Interviewer: What surface of the target does the binder cover?

Designer: A helix and nearby loops of ubiquitin-conjugating enzyme spm2, from Schizosaccharomyces pombe. Every structure and binding effect here is computed, not measured.

Interviewer: The target sequence is: MAKVPRNFKLLEELEKGEKGLGESSCSYGLTNADDITLSDWNATILGPAHSVHENRIYSLKIHCDANYPDAPPIVTFVSRINLPGVDGETGKVNPHKIDCLRHWKREYSMETVLLDLKKEMASSSNRKLPQPPEGSTFF

The starting 64-residue minibinder is: DVEEFFEEFARKFGFSPSAAREFREILRKAQNRGYTDPEFLIEIFIRFVLEKRRRKQGRERQSR

Here is the predicted structure of the unmutated complex.
Amino acid sequence: MAKVPRNFKLLEELEKGEKGLGESSCSYGLTNADDITLSDWNATILGPAHSVHENRIYSLKIHCDANYPDAPPIVTFVSRINLPGVDGETGKVNPHKIDCLRHWKREYSMETVLLDLKKEMASSSNRKLPQPPEGSTFF
Amino acid sequence: DVEEFFEEFARKFGFSPSAAREFREILRKAQNRGYTDPEFLIEIFIRFVLEKRRRKQGRERQSR
């Protein structure tokens, strides 16, 4: 069983994000355009409709270490959010609380993670949770 | 097998025939200088892709 090399997968994700081939409510790209390690990424999620998050733009950081995609990425919100599974002090996403991170498969991608986070924001238990002021950040 | 990954990537994401020739020349020159380690050759490929993205973005800004 052949594995797609880490760097080839990440270059595919970079091109997909640039060409707008993925979900339009999520974006991602390299934090530093010259990052040859392809490790550090900036991402955004447009808050889902019919929730307290609606029309807010959430900034995140995603770190893909050397074991990606055999291991899930590490995900941290920059924009403050009150969401179960996101640490209220640091913004770090608890992988045990997000479906794709809990049951990670190497076929998943950064987009998969962003879409699962958006799904959590839209869920019936979360879509009305009081939120910090728009634009506030963890760091 | 860096060339195989590049050909797949170029086909999937629409790299021009001239870009493909440019990369093959860069790769050949590196191999002739003794750089045959697959991880190093993949690094060259990454640099090539990132540089092409930077040049494309620069041209788009100037054409505004």
């Amino acid at each position: 069983m052949a594995k797609v090399p880490r760097n080839f997968k990440l270059l595919e994700e970079l091109e997909k994000g640039e060409k707008g081939l993925g979900e339009s409510s999520c974006s991602y790209g390299l934090t530093n355009a010259d990052d040859i390690t392809l490790s550090d990424w900036n991402a955004t999620i447009l808050g889902p409709a019919h929730s307290v998050h609606e029309n807010r733009i959430y900034s995140l950081k995603i770190h893909c270490d050397a074991n990606y995609p055999d291991a899930p990425p590490i995900v941290t919100f920059v924009s403050r959010i009150n969401l179960p599974g996101v640490d209220g002090e640091t913004g770090k996403v608890n992988p045990h609380k997000i479906d794709c991170l809990r049951h990670w498969k190497r076929e998943y991608s950064m987009e998969t993670v962003l879409l699962d986070l958006k799904k959590e924001m839209a869920s019936s238990s979360n879509r009305k949770l009081p939120q910090p002021p728009e634009g506030s950040t963890f760091f | 097998d860096v060339e195989e990954f590049f050909e797949e990537f170029a086909r999937k994401f629409g790299f021009s025939p001239s870009a493909a020739r440019e990369f093959r020349e860069i790769l050949r020159k590196a191999q002739n200088r003794g750089y045959t380690d697959p991880e190093f050759l993949i690094e060259i490929f990454i640099r090539f892709v990132l540089e092409k993205r930077r040049r494309k973005q620069g041209r788009e800004r100037q054409s505004r």

What does the first trial, Phe5Met+Phe13His in the binder, do?

Designer: Predicted binding stays about level, so the start remains the working design. Neither version settles into a reliable position on the target, leaving no contacts to compare.

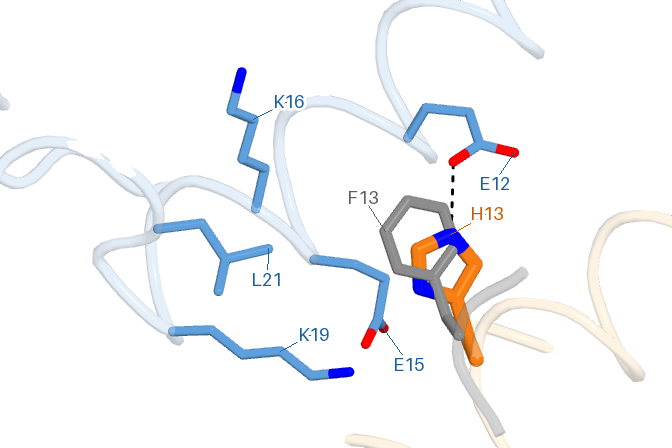
Phe13His near target Glu12, Glu15 and Lys19, with the old side chain gray, the new one orange and target residues blue. Dashes in these pictures mark polar contacts in a single prediction; the text goes by what most predictions agree on, which may be fewer bonds.

Interviewer: And Phe5Met+Arg53Met?

Designer: The modelled interaction gets slightly stronger, and both are kept. The binder now has a defined position, with its Met5 against target Pro5 and its Met53 against target Leu14 and Glu15. Added nonpolar contact may help, though neither mutation is tested alone.

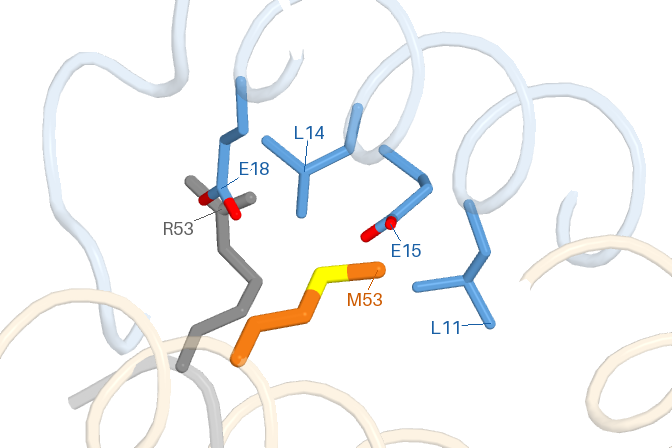
Arg53Met beside target Leu11, Leu14, Glu15 and Glu18.

Interviewer: What about Lys12His?

Designer: It makes little predicted difference and is dropped. Binder Lys12 forms a salt bridge with target Glu12, while with histidine the binder's placement becomes uncertain.

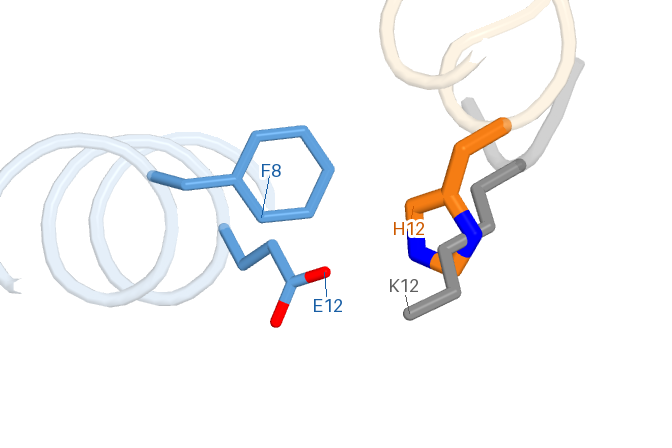
Lys12His with target Phe8 and Glu12.

Interviewer: How does Glu4Asn+Phe13Tyr+Val49Tyr+Arg54Leu fare?

Designer: It is predicted to weaken binding and is discarded. Beforehand, binder Phe13 touches target Glu12 and Glu15, binder Val49 meets target Leu11, and binder Arg54 pairs with target Asp34. Afterwards, no dependable arrangement emerges. Crowding at 49 or the lost charge at 54 could be responsible.

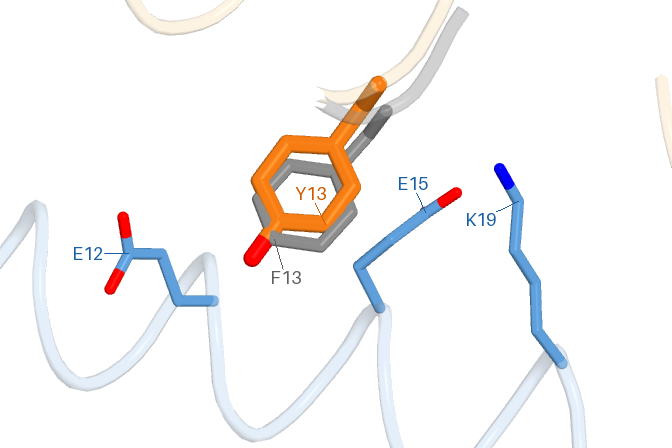
Phe13Tyr near target Glu12, Glu15 and Lys19.

Interviewer: What happens with Lys56Trp?

Designer: The modelled interaction gets weaker, so lysine stays. Bulky, neutral tryptophan cannot replace its salt bridge to target Glu15, which may be why the binder no longer docks convincingly.

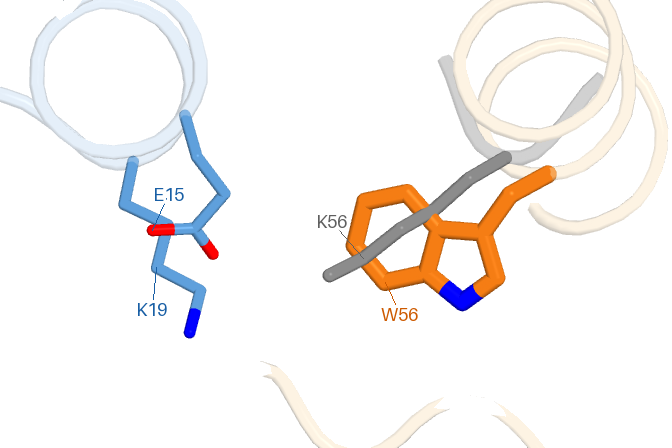
Lys56Trp beside target Glu15 and Lys19.

Interviewer: And Lys56Arg?

Designer: That is predicted to strengthen binding and joins the working design. Arginine keeps the bridge to target Glu15, despite lying near the positive target Lys19. Its broader charged group may engage the glutamate more readily.

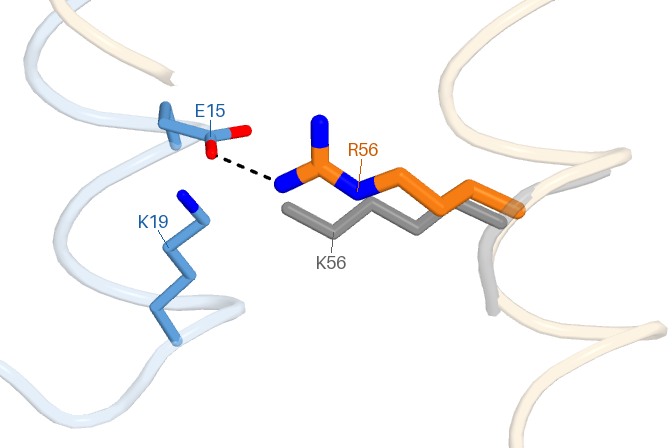
Lys56Arg beside target Glu15 and Lys19.

Interviewer: What comes of Glu8Ala+Val49Ile?

Designer: Computed binding hardly moves, and neither is kept. Binder position 8 still touches target Phe8, and position 49 still meets target Leu11.

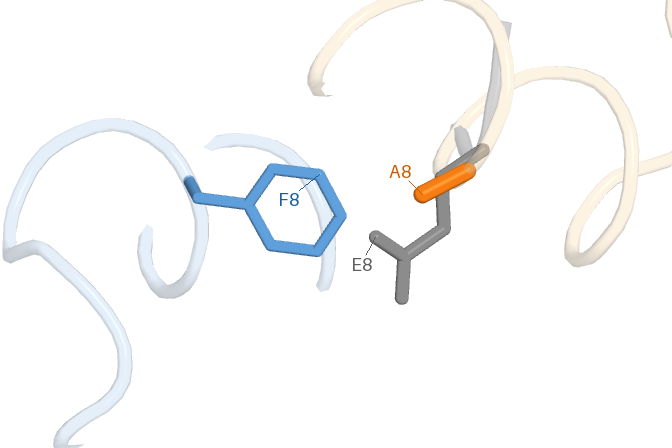
Glu8Ala next to target Phe8.

Interviewer: How about Ile46Thr+Gln57Arg?

Designer: The modelled interaction gets stronger, and both carry forward. Binder Ile46 rests against target Asn7, Ile36 and Leu38. Threonine keeps the latter two contacts, adds target Leu11 and hydrogen-bonds to the asparagine, apparently suiting this partly polar patch. At binder position 57, a hydrogen bond to target Glu18 becomes a salt bridge. Either change could supply the gain.

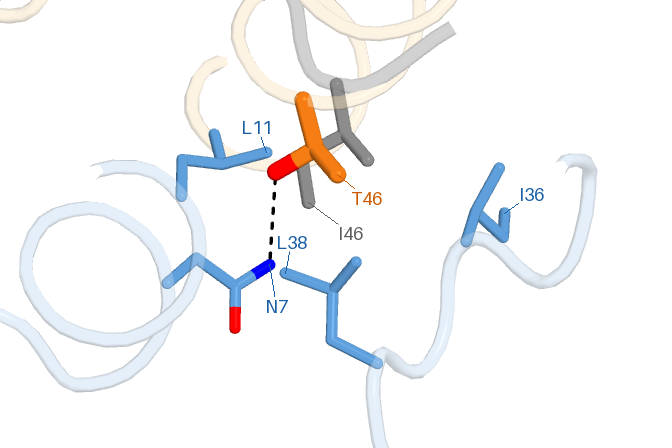
Ile46Thr among target Asn7, Leu11, Ile36 and Leu38.

Interviewer: What does Ala10Met+Phe13His+Val49Ile+Arg54Lys do?

Designer: Predicted binding strengthens, and the working design takes all four. Binder His13 lies against target Glu12 and Glu15 as phenylalanine does, but adds a hydrogen bond to the former. Binder Lys54 bridges to target Asp34, which arginine no longer holds steadily at this stage. Binder Ile49 stays on target Leu11, and position 10 has no lasting contact. The polar links plausibly help, but none is isolated.

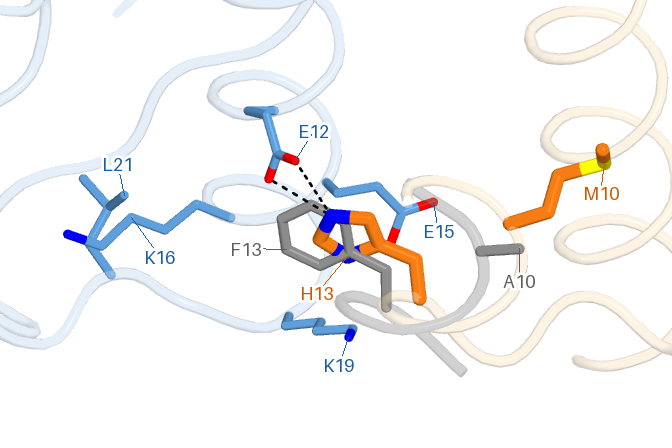
Phe13His+Ala10Met, with target Glu12, Glu15 and Lys19.

Interviewer: What about Asp1Ser?

Designer: The modelled interaction is essentially unchanged, so aspartate stays. Neither residue at the binder's tip holds on to the target.

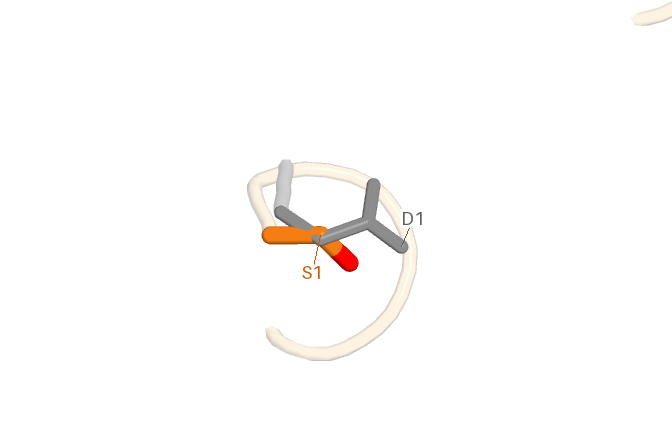
Asp1Ser, with no target residue close enough to draw.

Interviewer: And Phe15Tyr?

Designer: This mutation is predicted to strengthen binding and is adopted. The ring, in a binder loop, still lies against target Glu15 and now hydrogen-bonds to it. Binder His13 also gains a hydrogen bond to target Lys19. The added hydroxyl probably helps by giving the glutamate a donor without sacrificing packing.

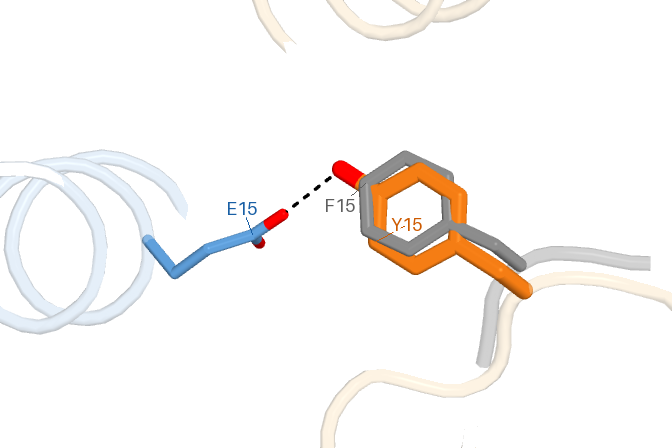
Phe15Tyr next to target Glu15.

Interviewer: How does His13Arg+Tyr15His turn out?

Designer: The modelled interaction gets weaker, and the pair is rejected. Binder Arg13 bridges to target Glu15, but loses the hydrogen bonds to target Glu12 and Lys19 and puts positive charge near that lysine. Binder His15 keeps the hydrogen bond to target Glu15 without the packing. Binder Lys12 and Arg56 lose their bridges too, so the new one seemingly costs more than it returns.

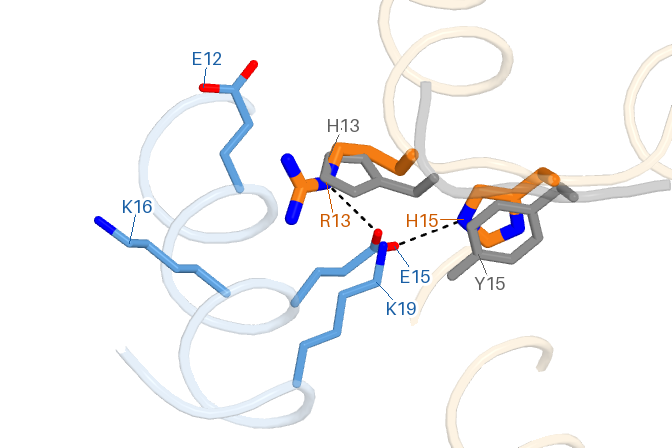
His13Arg+Tyr15His near target Glu12, Glu15, Lys16 and Lys19.

Interviewer: What does Arg61Ala change?

Designer: Very little in predicted binding, so it is left out. This position, late in the binder's third helix, has no consistent target partner either way.

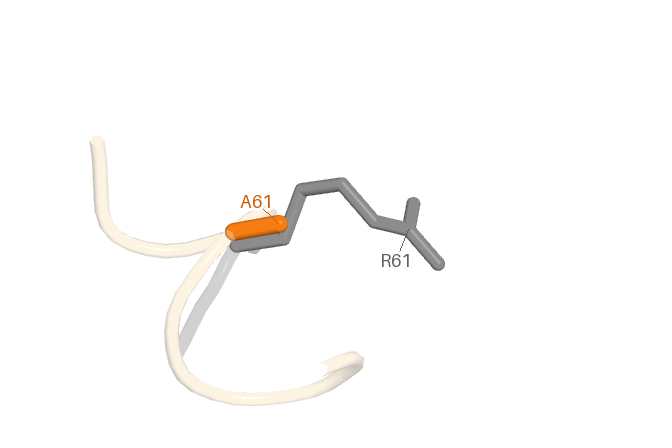
Arg61Ala, with no target residue within drawing distance.

Interviewer: And Val2Leu+His13Tyr+Ser18Arg+Met53Arg?

Designer: Computed binding comes out about even, and the working design stands. Binder Arg53 still touches target Leu14 and bridges to target Glu15 and Glu18, but binder Lys54 and Arg57 lose their bridges. Binder Tyr13 keeps the hydrogen bond to target Glu12 and loses the one to target Lys19. Binder Leu2 reaches target Met1, while position 18 stays unengaged. Gains and losses may cancel.

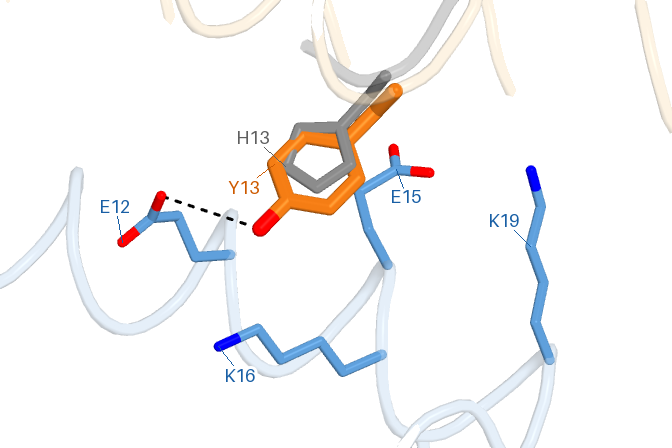
His13Tyr near target Glu12, Glu15, Lys16 and Lys19.

Interviewer: What about Leu41His?

Designer: No real shift in binding is predicted, and leucine stays. Although on the binder's third helix, neither side chain steadily engages the target.

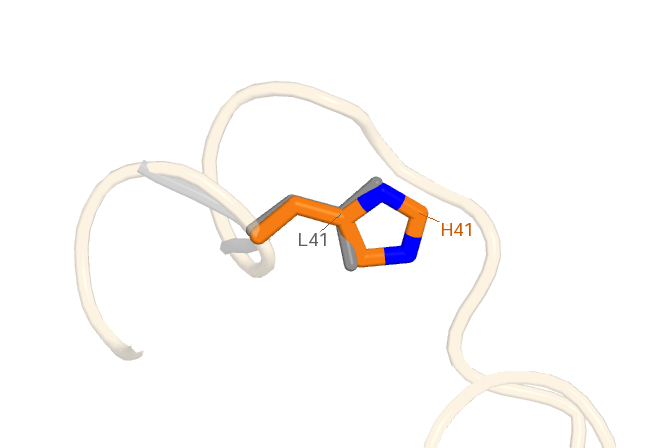
Leu41His, with no target residue near enough to show.

Interviewer: How does Asp1Ser+Gln62Ala do?

Designer: The modelled interaction holds steady, and neither is retained. Both sit near the binder's ends, without regular target contact.

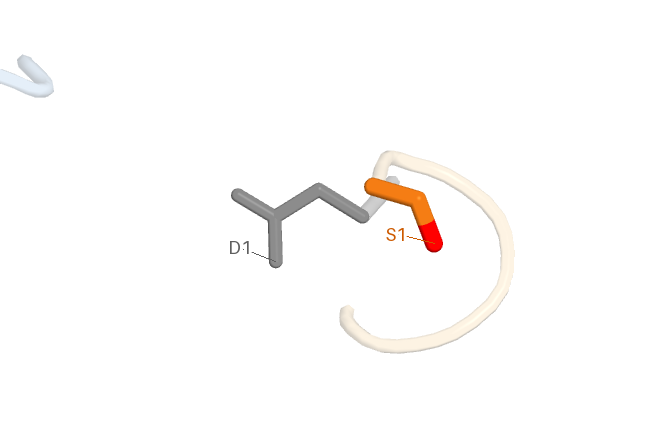
Asp1Ser, with no target residue in drawing range.

Interviewer: And Asp1Ser alone again?

Designer: Predicted binding is again level, so it is set aside. The position still finds no stable partner.

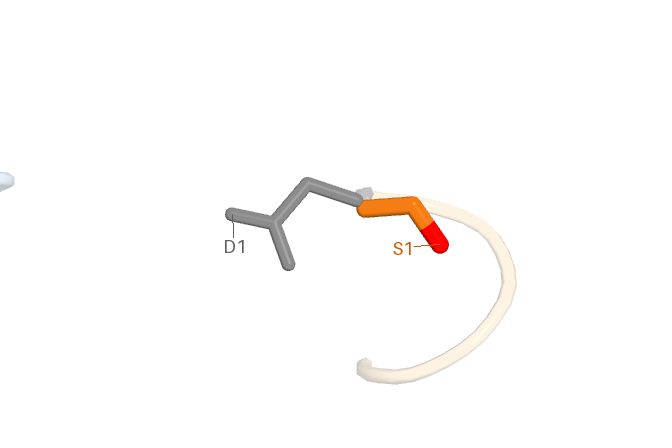
Asp1Ser, with no target residue close enough to appear.

Interviewer: What follows from Val2Leu+His13Gln+Glu43Arg+Arg64Gln?

Designer: Expected binding is much the same, and none is kept. Binder Leu2 picks up target Phe8. Binder Gln13 hydrogen-bonds to target Lys19 but lets go of target Glu12, and binder Lys12 loses its bridge. Binder Arg43 only grazes target Ile36, where glutamate rests more fully, and position 64 remains free.

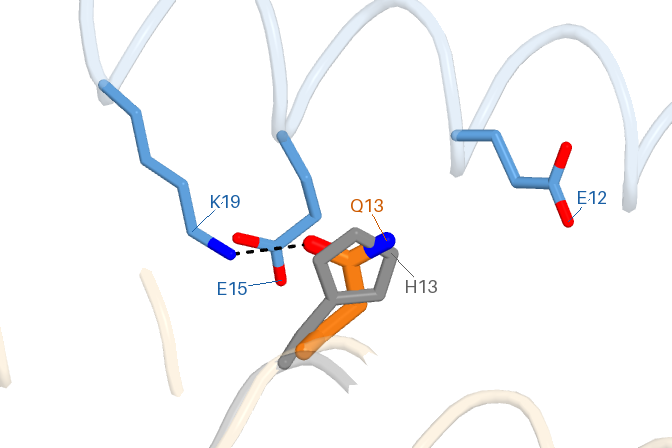
His13Gln near target Glu12, Glu15 and Lys19.

Interviewer: What about His13Tyr+Met53Ile?

Designer: The modelled interaction barely changes, so both are dropped. Binder Tyr13 trades histidine's hydrogen bonds for wider packing that reaches target Lys19 and Leu21. Binder Ile53 covers target Leu14, Glu15 and Glu18, just as methionine does.

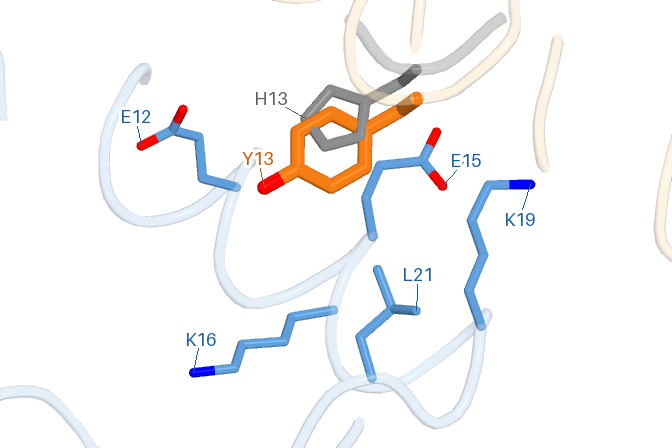
His13Tyr near target Glu12, Glu15, Lys19 and Leu21.

Interviewer: Which design is best overall?

Designer: The working design reached with Phe15Tyr. It also carries Phe5Met, Ala10Met, Phe13His, Ile46Thr, Val49Ile, Arg53Met, Arg54Lys, Lys56Arg and Gln57Arg. Its predicted binding is far stronger than the start's, and its interface is modelled with confidence.

Its sequence is: DVEEMFEEFMRKHGYSPSAAREFREILRKAQNRGYTDPEFLIEIFTRFILEKMKRRRGRERQSR

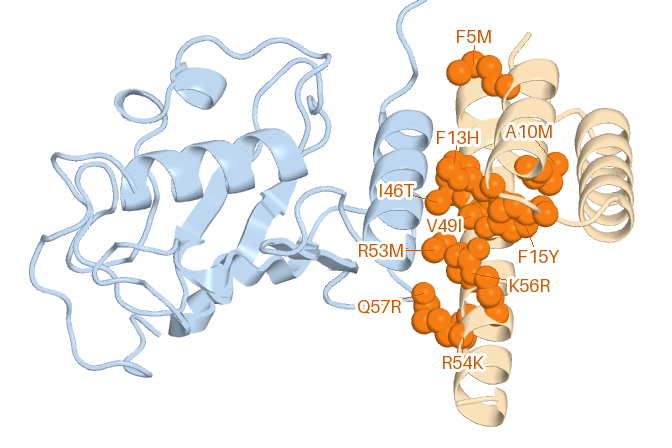
The whole final complex, with the target pale blue, the binder pale orange and side chains that differ from the start as orange spheres.

Interviewer: So what does this target want from a binder?

Designer: The predictions favor a nonpolar center with polar partners around it. Binder Met5, Phe6, Phe9, Ile42, Phe45 and Ile49 cover target Pro5, Phe8 and Leu11. Binder Thr46 and Leu50 cover target Ile36 and Leu38, with the threonine also hydrogen-bonding to target Asn7. Binder position 53 lies over target Leu14, where methionine serves, and combinations containing isoleucine or arginine fare similarly.

Along the acidic edge, they favor positive side chains: binder Lys12, Lys54, Arg56 and Arg57 facing target Glu12, Asp34, Glu15 and Glu18, respectively. They also favor rings that both pack and hydrogen-bond, as binder His13 and Tyr15 do, though position 13 appears to tolerate alternatives. The clearest single gains, Lys56Arg and Phe15Tyr, both involve target Glu15.

The predictions argue against tryptophan at binder position 56 and, less certainly because these come in combinations, against tyrosine at 49, leucine at 54, arginine at 13 and histidine at 15. Mutations at the binder's ends offer little predicted benefit.